# Editing an antibody against a helix-turn-helix protein

The target is a helix-turn-helix domain-containing protein from Thermogemmatispora.

Target sequence: MHKTTIWERVLMEEEYFSAEDIARMLHVNIKRVYQWIKESRLKAANIGTKRRPNYRITRKALQDFLNQGDAR

Starting antibody Fv, numbered sequentially along its heavy (H:) and light (L:) chains: VH: EVQLVESGAEVVKPGASVKMSCKASGYTFTDHSMHWIKQTPGQGLEWIGAIKPDNGDTSYTQKFKVKATLTSDKSSSTAYMQLSSLTSEDSAVYFCARAYSDNLLALNYWGQGTSVTVSS VL: DIVMTQSPASLTVSLGQRATISCRASKSLSDSSSYDIHWYQQRPGQPPKLLIYLVFLLQSGVPARFNGSGSGTDFTLNIHPVEEEDAATYYCQHGRDFRITFGSGTKLEIK

The two are predicted to dock like this:
């Protein structure tokens, strides 16, 4: 079905980053990225389980986090 | 709010030296490197170098290693650049700019620029 | 040292259209370094202003009509729709290992 709603197209165009991607981009240890997520400073969706999390971070979430100067 | 306030315009003779300042406020001065950029009409932006105020480490573009000397003063949150042996080619506007972090060298705050005119 | 080459050196775009500015690195950036590209806008008589960082992230206060992309050696700044206030010179910049290199600049004029 080619009937794709406008909101589905917006979601399909949204870029997602893994915690590993962000660690590479910011040149930090991945533990630092997990800390930011745990502290709710970096918004992330967990598409894994509680025991084996698999985070997805939107471009907007990353941009908001960095623009606030919280990347430490 | 973060501010970088540069020293005023300079008119100097060839062969002289000039030392300009960049006073920082609104953030922890020692947490961010300070960068200096030259702009002449028609040549765009040239990175001169940078200093890390916490330990004094510097880095320079090769062209400027002899021309420029970068220092800073933690107690006054002020970065300095001295240009030596001035020629007409040194006439330019000089900006200071703060990097986001050591690992993200995006210059997110800029001073207003210091105009240097070398005239005989 | 990495040289950043911009093209075109200048362009004129009609109000409401798309402006595309390219920036090329003299050697291919590694995966970890391929994000170390930033873009600046400089209006006449003003200091440069950070516009885009890490290839595609917008600095606070920058409107969504600015879009960055690229990888390897080739990076692009797109402006759509172009507005009168966008008349400025645009610079790309690479920064890594406590060294910075600016691109040659692209002057955008609006007709």
């Amino acid at each position: 079905m080619h009937k794709t709603t406008i909101w589905e197209r917006v979601l399909m165009e949204e870029e997602y980053f893994s915690a590993e991607d962000i660690a590479r981009m910011l040149h930090v240890n991945i533990k630092r990225v997990y800390q930011w997520i745990k502290e709710s400073r970096l918004k992330a969706a967990n598409i894994g389980t509680k025991r084996r999390p698999n985070y997805r971070i939107t471009r907007k979430a990353l941009q908001d986090f960095l623009n606030q100067g919280d990347a430490r | 709010e973060v501010q970088l306030v540069e020293s005023g315009a300079e008119v100097v003779k060839p062969g002289a030296s000039v030392k300009m300042s960049c006073k920082a406020s609104g953030y922890t001065f020692t947490d961010h490197s300070m960068h200096w950029i030259k702009q002449t009409p028609g040549q765009g932006l040239e990175w001169i170098g940078a200093i890390k105020p916490d330990n004094g480490d510097t880095s320079y573009t090769q062209k400027f290693k002899v021309k420029a000397t970068l220092t800073s003063d933690k107690s006054s949150s002020t970065a300095y650049m001295q240009l030596s042996s001035l020629t007409s080619e040194d006439s330019a506007v000089y900006f200071c700019a703060r990097a986001y972090s050591d690992n993200l060298l995006a210059l997110n705050y800029w001073g207003q620029g210091t105009s240097v005119t070398v005239s005989s | 040292d990495i040289v950043m080459t911009q093209s075109p050196a200048s362009l004129t775009v009609s109000l409401g259209q798309r402006a595309t500015i390219s920036c090329r690195a003299s050697k291919s950036l590694s995966d970890s370094s391929s994000y170390d590209i930033h873009w600046y806008q400089q209006r006449p008589g003003q200091p440069p202003k950070l516009l885009i960082y890490l290839v595609f992230l917008l600095q606070s206060g920058v409107p969504a009509r600015f879009n960055g992309s690229g990888s390897g050696t080739d990076f692009t700044l797109n402006i759509h729709p172009v507005e009168e206030e966008d008349a400025a010179t645009y610079y790309c910049q690479h920064g890594r290992d406590f060294r910075i290199t600016f691109g040659s600049g692209t002057k955008l004029e609006i007709k």

All structures and binding effects here are computed predictions, not measurements.

## Design 1: H:H32Y

H:H32, in CDR-H1, only grazes target R72. Swapping it for tyrosine is predicted to be binding-neutral. The larger ring brushes target Q68, G69 and R72, probably too lightly to matter. The starting antibody remains the baseline, the best design so far.

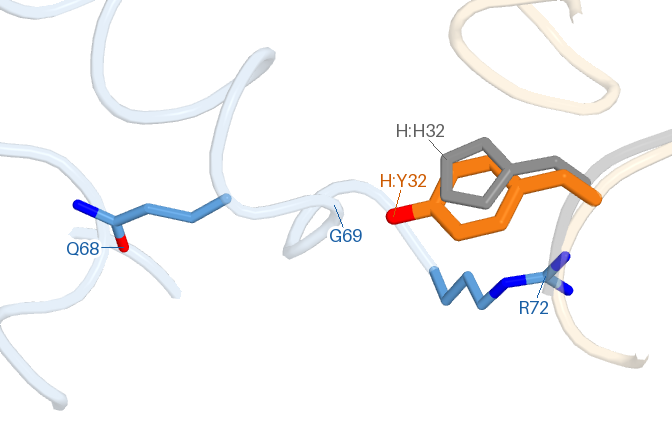
H:H32Y near target Q68, G69 and R72, with the old binder laid onto the new pose (old side chain gray, new one orange, target residues blue). In every panel, a dashed line is a polar contact in that particular model; the description keeps to bonds found in a majority of the models.

## Design 2: L:L54A

L:L54, in CDR-L2, rests against target M25. With alanine here, the binder is predicted to underperform the baseline. No reliable pose emerges, but trimming leucine to a methyl group likely removes useful hydrophobic contact with the methionine.

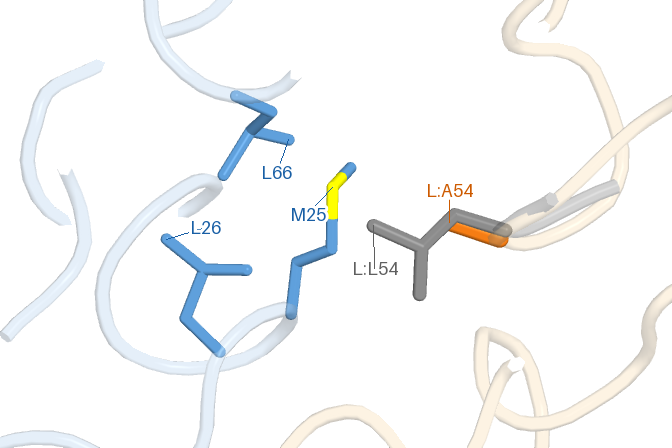
L:L54A with target M25, L26 and L66.

## Design 3: L:D36E

L:D36, in CDR-L1, hydrogen-bonds to target H27. Given glutamate instead, predicted binding drops. The variant's placement is uncertain. Since the charge is unchanged, the extra methylene may carry the carboxylate past its best position for meeting the histidine.

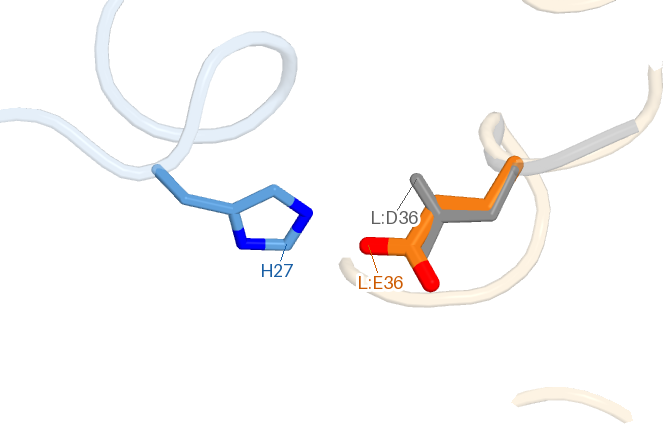
L:D36E beside target H27, with the variant laid onto the earlier pose.

## Design 4: L:L54R

Arginine now replaces L:L54, the leucine against target M25. This edit is predicted to impair binding, and the resulting contacts cannot be trusted. A long, charged side chain probably suits this greasy spot poorly. Together with alanine, it suggests a need for moderate nonpolar bulk.

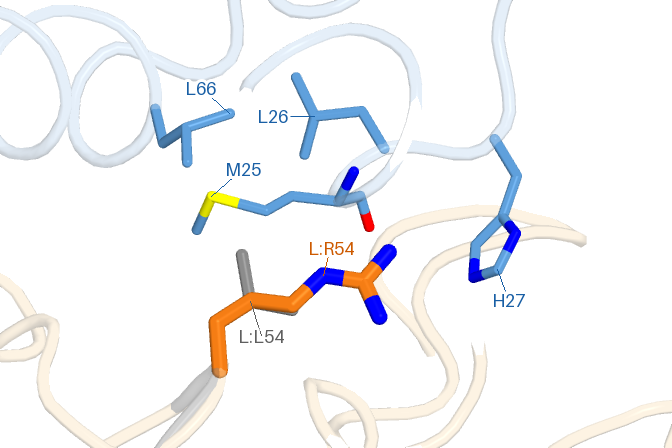
L:L54R laid onto the earlier pose, with target M25, L26, H27 and L66.

## Design 5: L:L57Y

L:L57, in CDR-L2, nestles against R59, L62 and Q63 on a target helix. Tyrosine here is a predicted loss for binding. The complex has no clear arrangement, though a broad ring with a polar tip plausibly fits this surface less well than leucine.

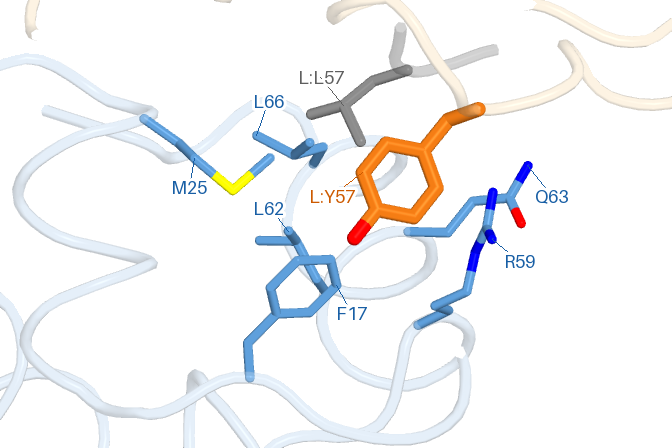
L:L57Y among target F17, M25, R59, L62, Q63 and L66.

## Design 6: L:F56V

Next door, L:F56 lies against target F17, M25 and R59, and its backbone hydrogen-bonds to that arginine. The binder with valine is expected to fall short of the baseline. Its pose is unresolved, but valine is probably too short to span the patch that phenylalanine covers.

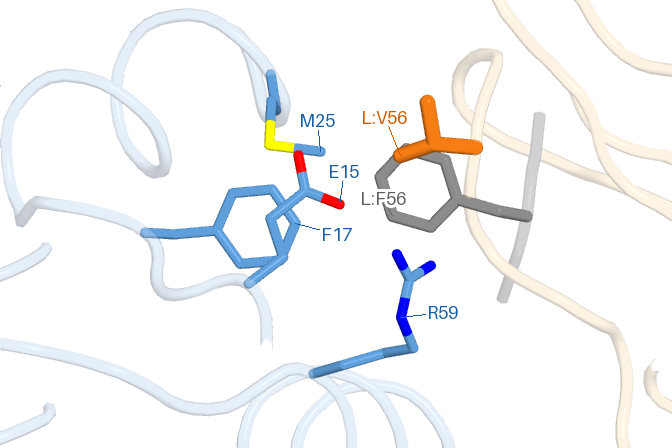
L:F56V with target E15, F17, M25 and R59.

## Design 7: L:D36S

This edit puts a small, neutral serine in place of L:D36, the hydrogen-bond partner of target H27. Computed binding drops, with no dependable structure to inspect. As glutamate also falls short, the position seems to need aspartate's particular reach, and perhaps its charge.

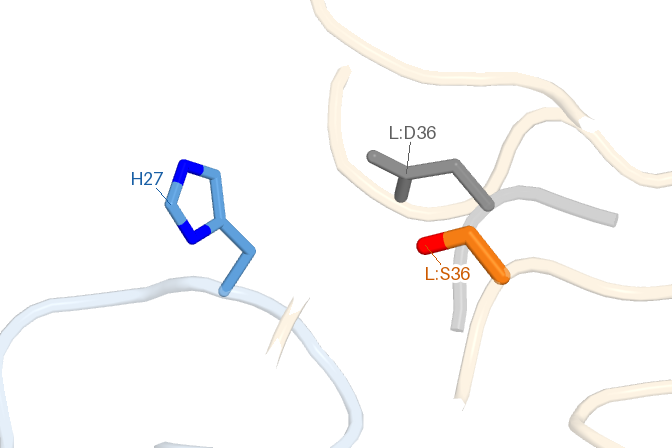
L:D36S beside target H27.

## Design 8: L:Y53M

L:Y53, a framework residue just before CDR-L2, leans on target L66 and hydrogen-bonds to target N67. Introducing methionine improves predicted binding, and this design becomes the baseline.

Methionine keeps the contact with target L66 but gives up the hydrogen bond. Elsewhere, H:Y100 gains hydrogen bonds to the backbone of target D70 and A71, and the L:S32 backbone gains one to target H27. A flexible, unbranched side chain may let the whole interface settle more favorably.

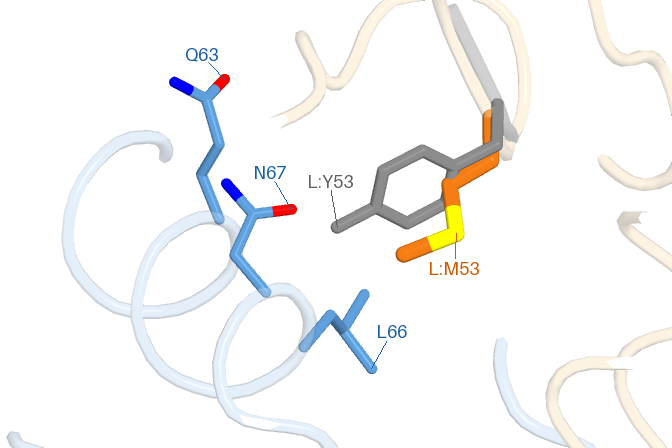
L:Y53M with target Q63, L66 and N67.

## Design 9: H:N103S

H:N103, in CDR-H3, sits against target H27 and hydrogen-bonds to its backbone. Shortening it to serine is binding-neutral in the prediction, so asparagine stays.

Serine still touches target H27 but bonds to the backbone of target L26 instead, apparently a fair exchange. Hydrogen bonds from H:H32 to target R72 and from H:Y100 to target A71 disappear without evident cost.

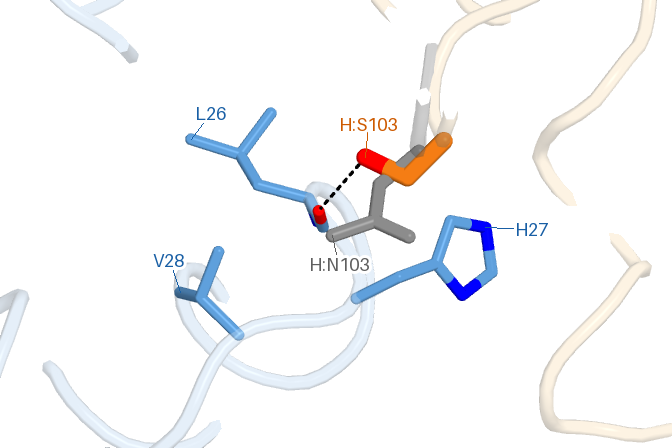
H:N103S with target L26, H27 and V28.

## Design 10: L:Q59K

L:Q59, in CDR-L2, makes only glancing contact with target N67. The binder with lysine is predicted to outbind the baseline, and the edit is carried forward.

Lysine's own contact is just as faint, but its neighbors engage: L:L58 settles against target Q63, and the L:S60 backbone hydrogen-bonds to target N67. Meanwhile, L:M53 loosens from target L66, and H:H32 loses its bond to target R72. The benefit may be indirect, through a shift in how the loop meets the helix.

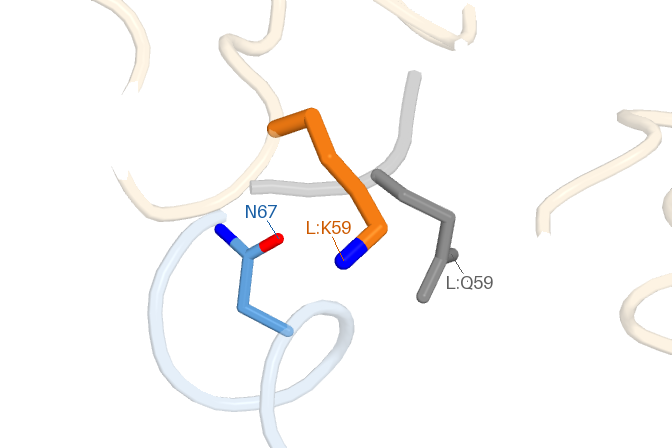
L:Q59K near target N67.

## Design 11: L:M53L

In the current baseline, L:M53 only skims target L66 and N67. Given leucine here, modelled binding drops sharply, so methionine stays.

Leucine just reaches target L66, and L:L58 loses its packing against target Q63. Those small changes hardly explain so large an effect. Perhaps a branched side chain, like the original ring, cannot adapt to this space as methionine does.

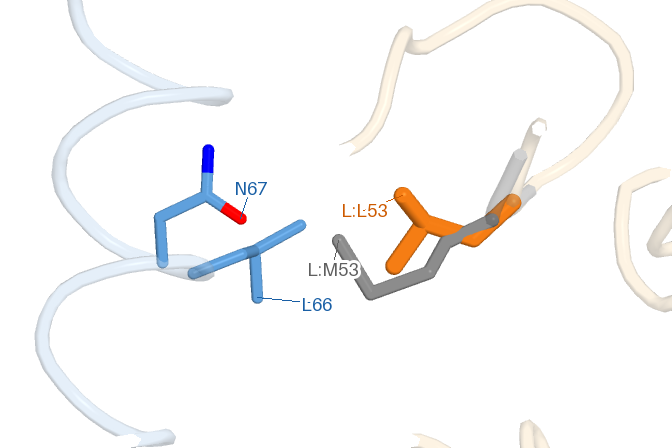
L:M53L with target L66 and N67.

## Design 12: H:A106F

H:A106, in CDR-H3, has no consistent contact with the target. Introducing phenylalanine greatly improves predicted binding, making this the new baseline.

The ring has no lasting target contact either. However, H:L104 now presses against target L26, L:M53 against target L66, and L:L57 against target R59, while L:F56 loses its backbone hydrogen bond to that arginine. The added bulk may fill space within the antibody and brace the residues that do touch the target.

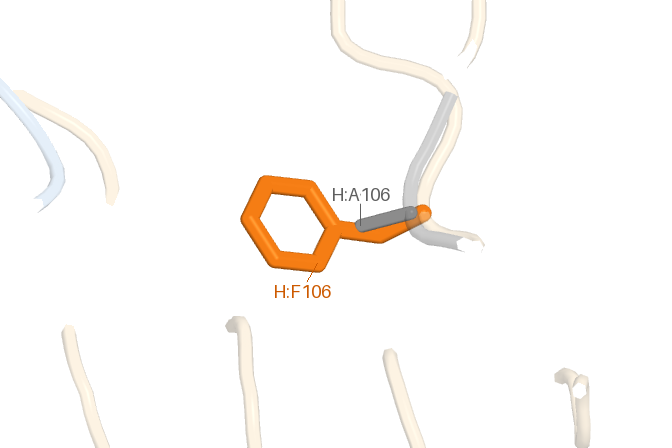
H:A106F, with no target residue close enough to draw.

## Design 13: L:S60M

L:S60, in CDR-L2, touches target N67 and hydrogen-bonds to it through its own backbone. Methionine here is computed to be binding-neutral, and the baseline keeps serine.

Both contacts survive, as seems reasonable when the bond comes from the main chain. H:H32 and H:Y100 lose some contact with target G69 and D70, with little apparent consequence.

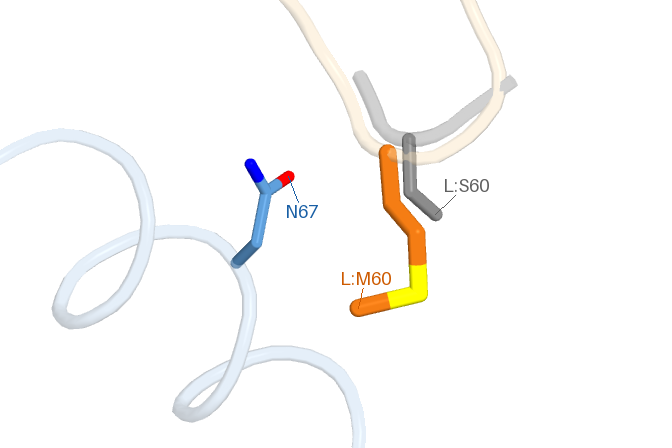
L:S60M beside target N67.

## Design 14: L:L57H

Histidine replaces L:L57, the leucine lying against target R59, L62 and Q63. This binder is predicted to underperform the baseline.

Histidine keeps those partners and adds target L66, which L:L54 also reaches. But L:F56 comes away from target F17 and M25. The more polar ring may fit the helix at the expense of its neighbor's hydrophobic contacts, so touching more residues locally need not help overall.

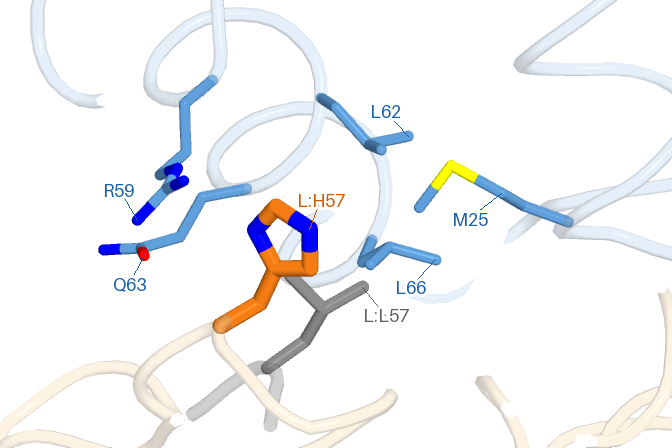
L:L57H among target M25, R59, L62, Q63 and L66.

## Design 15: H:S101L

H:S101, in CDR-H3, lightly brushes target A71. With leucine in its place, predicted binding stays level, and the edit is not kept.

Leucine makes fuller contact with target A71 and R72, while H:N103 loses its packing against target H27. These changes may cancel, or the target's possibly mobile tail may offer little reward.

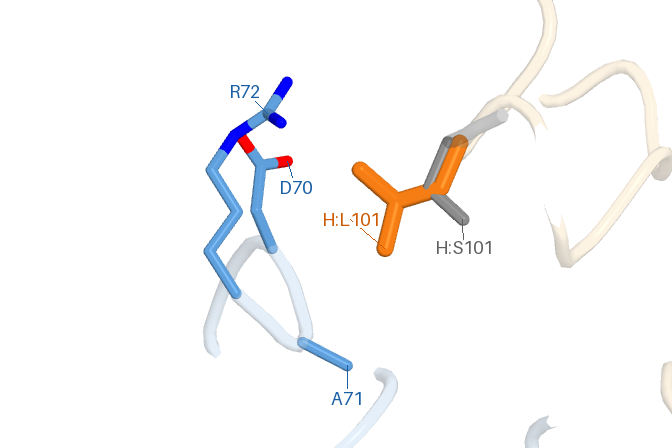
H:S101L with target D70, A71 and R72.

## Design 16: L:L57K

This edit puts lysine at L:L57, where leucine meets target R59, L62 and Q63. It is predicted to impair binding severely, and no credible pose results. A positive charge beside target R59 probably adds repulsion to the loss of leucine's nonpolar fit, which tyrosine and histidine also seem unable to reproduce.

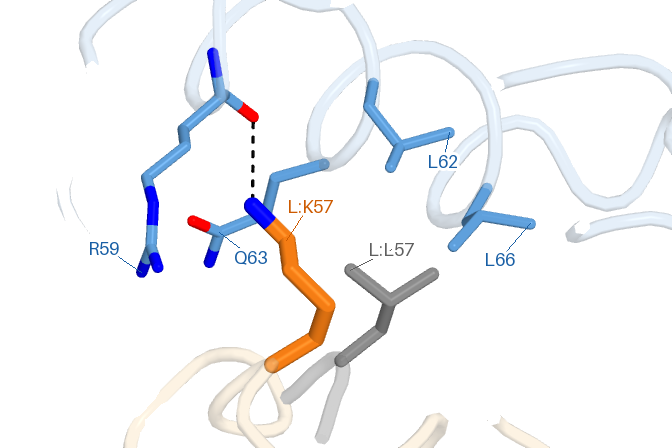
L:L57K with target R59, L62, Q63 and L66.

## What this target wants from a binder

The best overall is design 12, which combines L:Y53M, L:Q59K and H:A106F. It has a confidently modelled interface and is predicted to bind far better than the starting antibody.

Final sequence: VH: EVQLVESGAEVVKPGASVKMSCKASGYTFTDHSMHWIKQTPGQGLEWIGAIKPDNGDTSYTQKFKVKATLTSDKSSSTAYMQLSSLTSEDSAVYFCARAYSDNLLFLNYWGQGTSVTVSS VL: DIVMTQSPASLTVSLGQRATISCRASKSLSDSSSYDIHWYQQRPGQPPKLLIMLVFLLKSGVPARFNGSGSGTDFTLNIHPVEEEDAATYYCQHGRDFRITFGSGTKLEIK

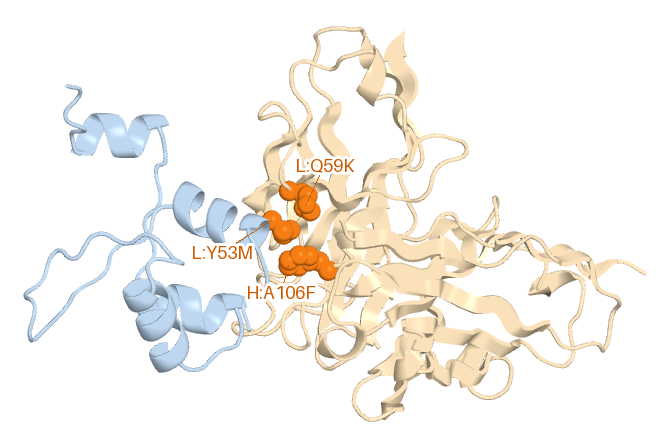
The final complex, with the target pale blue, the binder pale orange, and the side chains from L:Y53M, L:Q59K and H:A106F as orange spheres.

The predictions favor well-fitted nonpolar side chains in and around CDR-L2: aromatic L:F56 over target F17, M25 and R59, leucine at L:57 against target R59, L62 and Q63, and flexible methionine at L:53 by target L66. Leucine also fares best of the residues tried at L:54, although it is not a main contact in the final complex.

Polar contacts surround this patch. Target H27 prefers aspartate at L:36 and also hydrogen-bonds with L:S32, L:R96 and H:N103. The backbones of L:L58 and L:S60 hold the target helix at Q63 and N67. H:Y100 lies along the target's tail and H:D31 forms a salt bridge with target R72, though no edit tests either binder residue.

The predictions also favor lysine at L:59 and phenylalanine at H:106, which seem to work by positioning other residues. They are indifferent to the edits tried at H:32, H:101, H:103 and L:60. They argue against shrinking L:L54 or L:F56, placing positive charge at L:54 or L:57, putting polar rings at L:57, lengthening or trimming L:D36, and using leucine at L:53.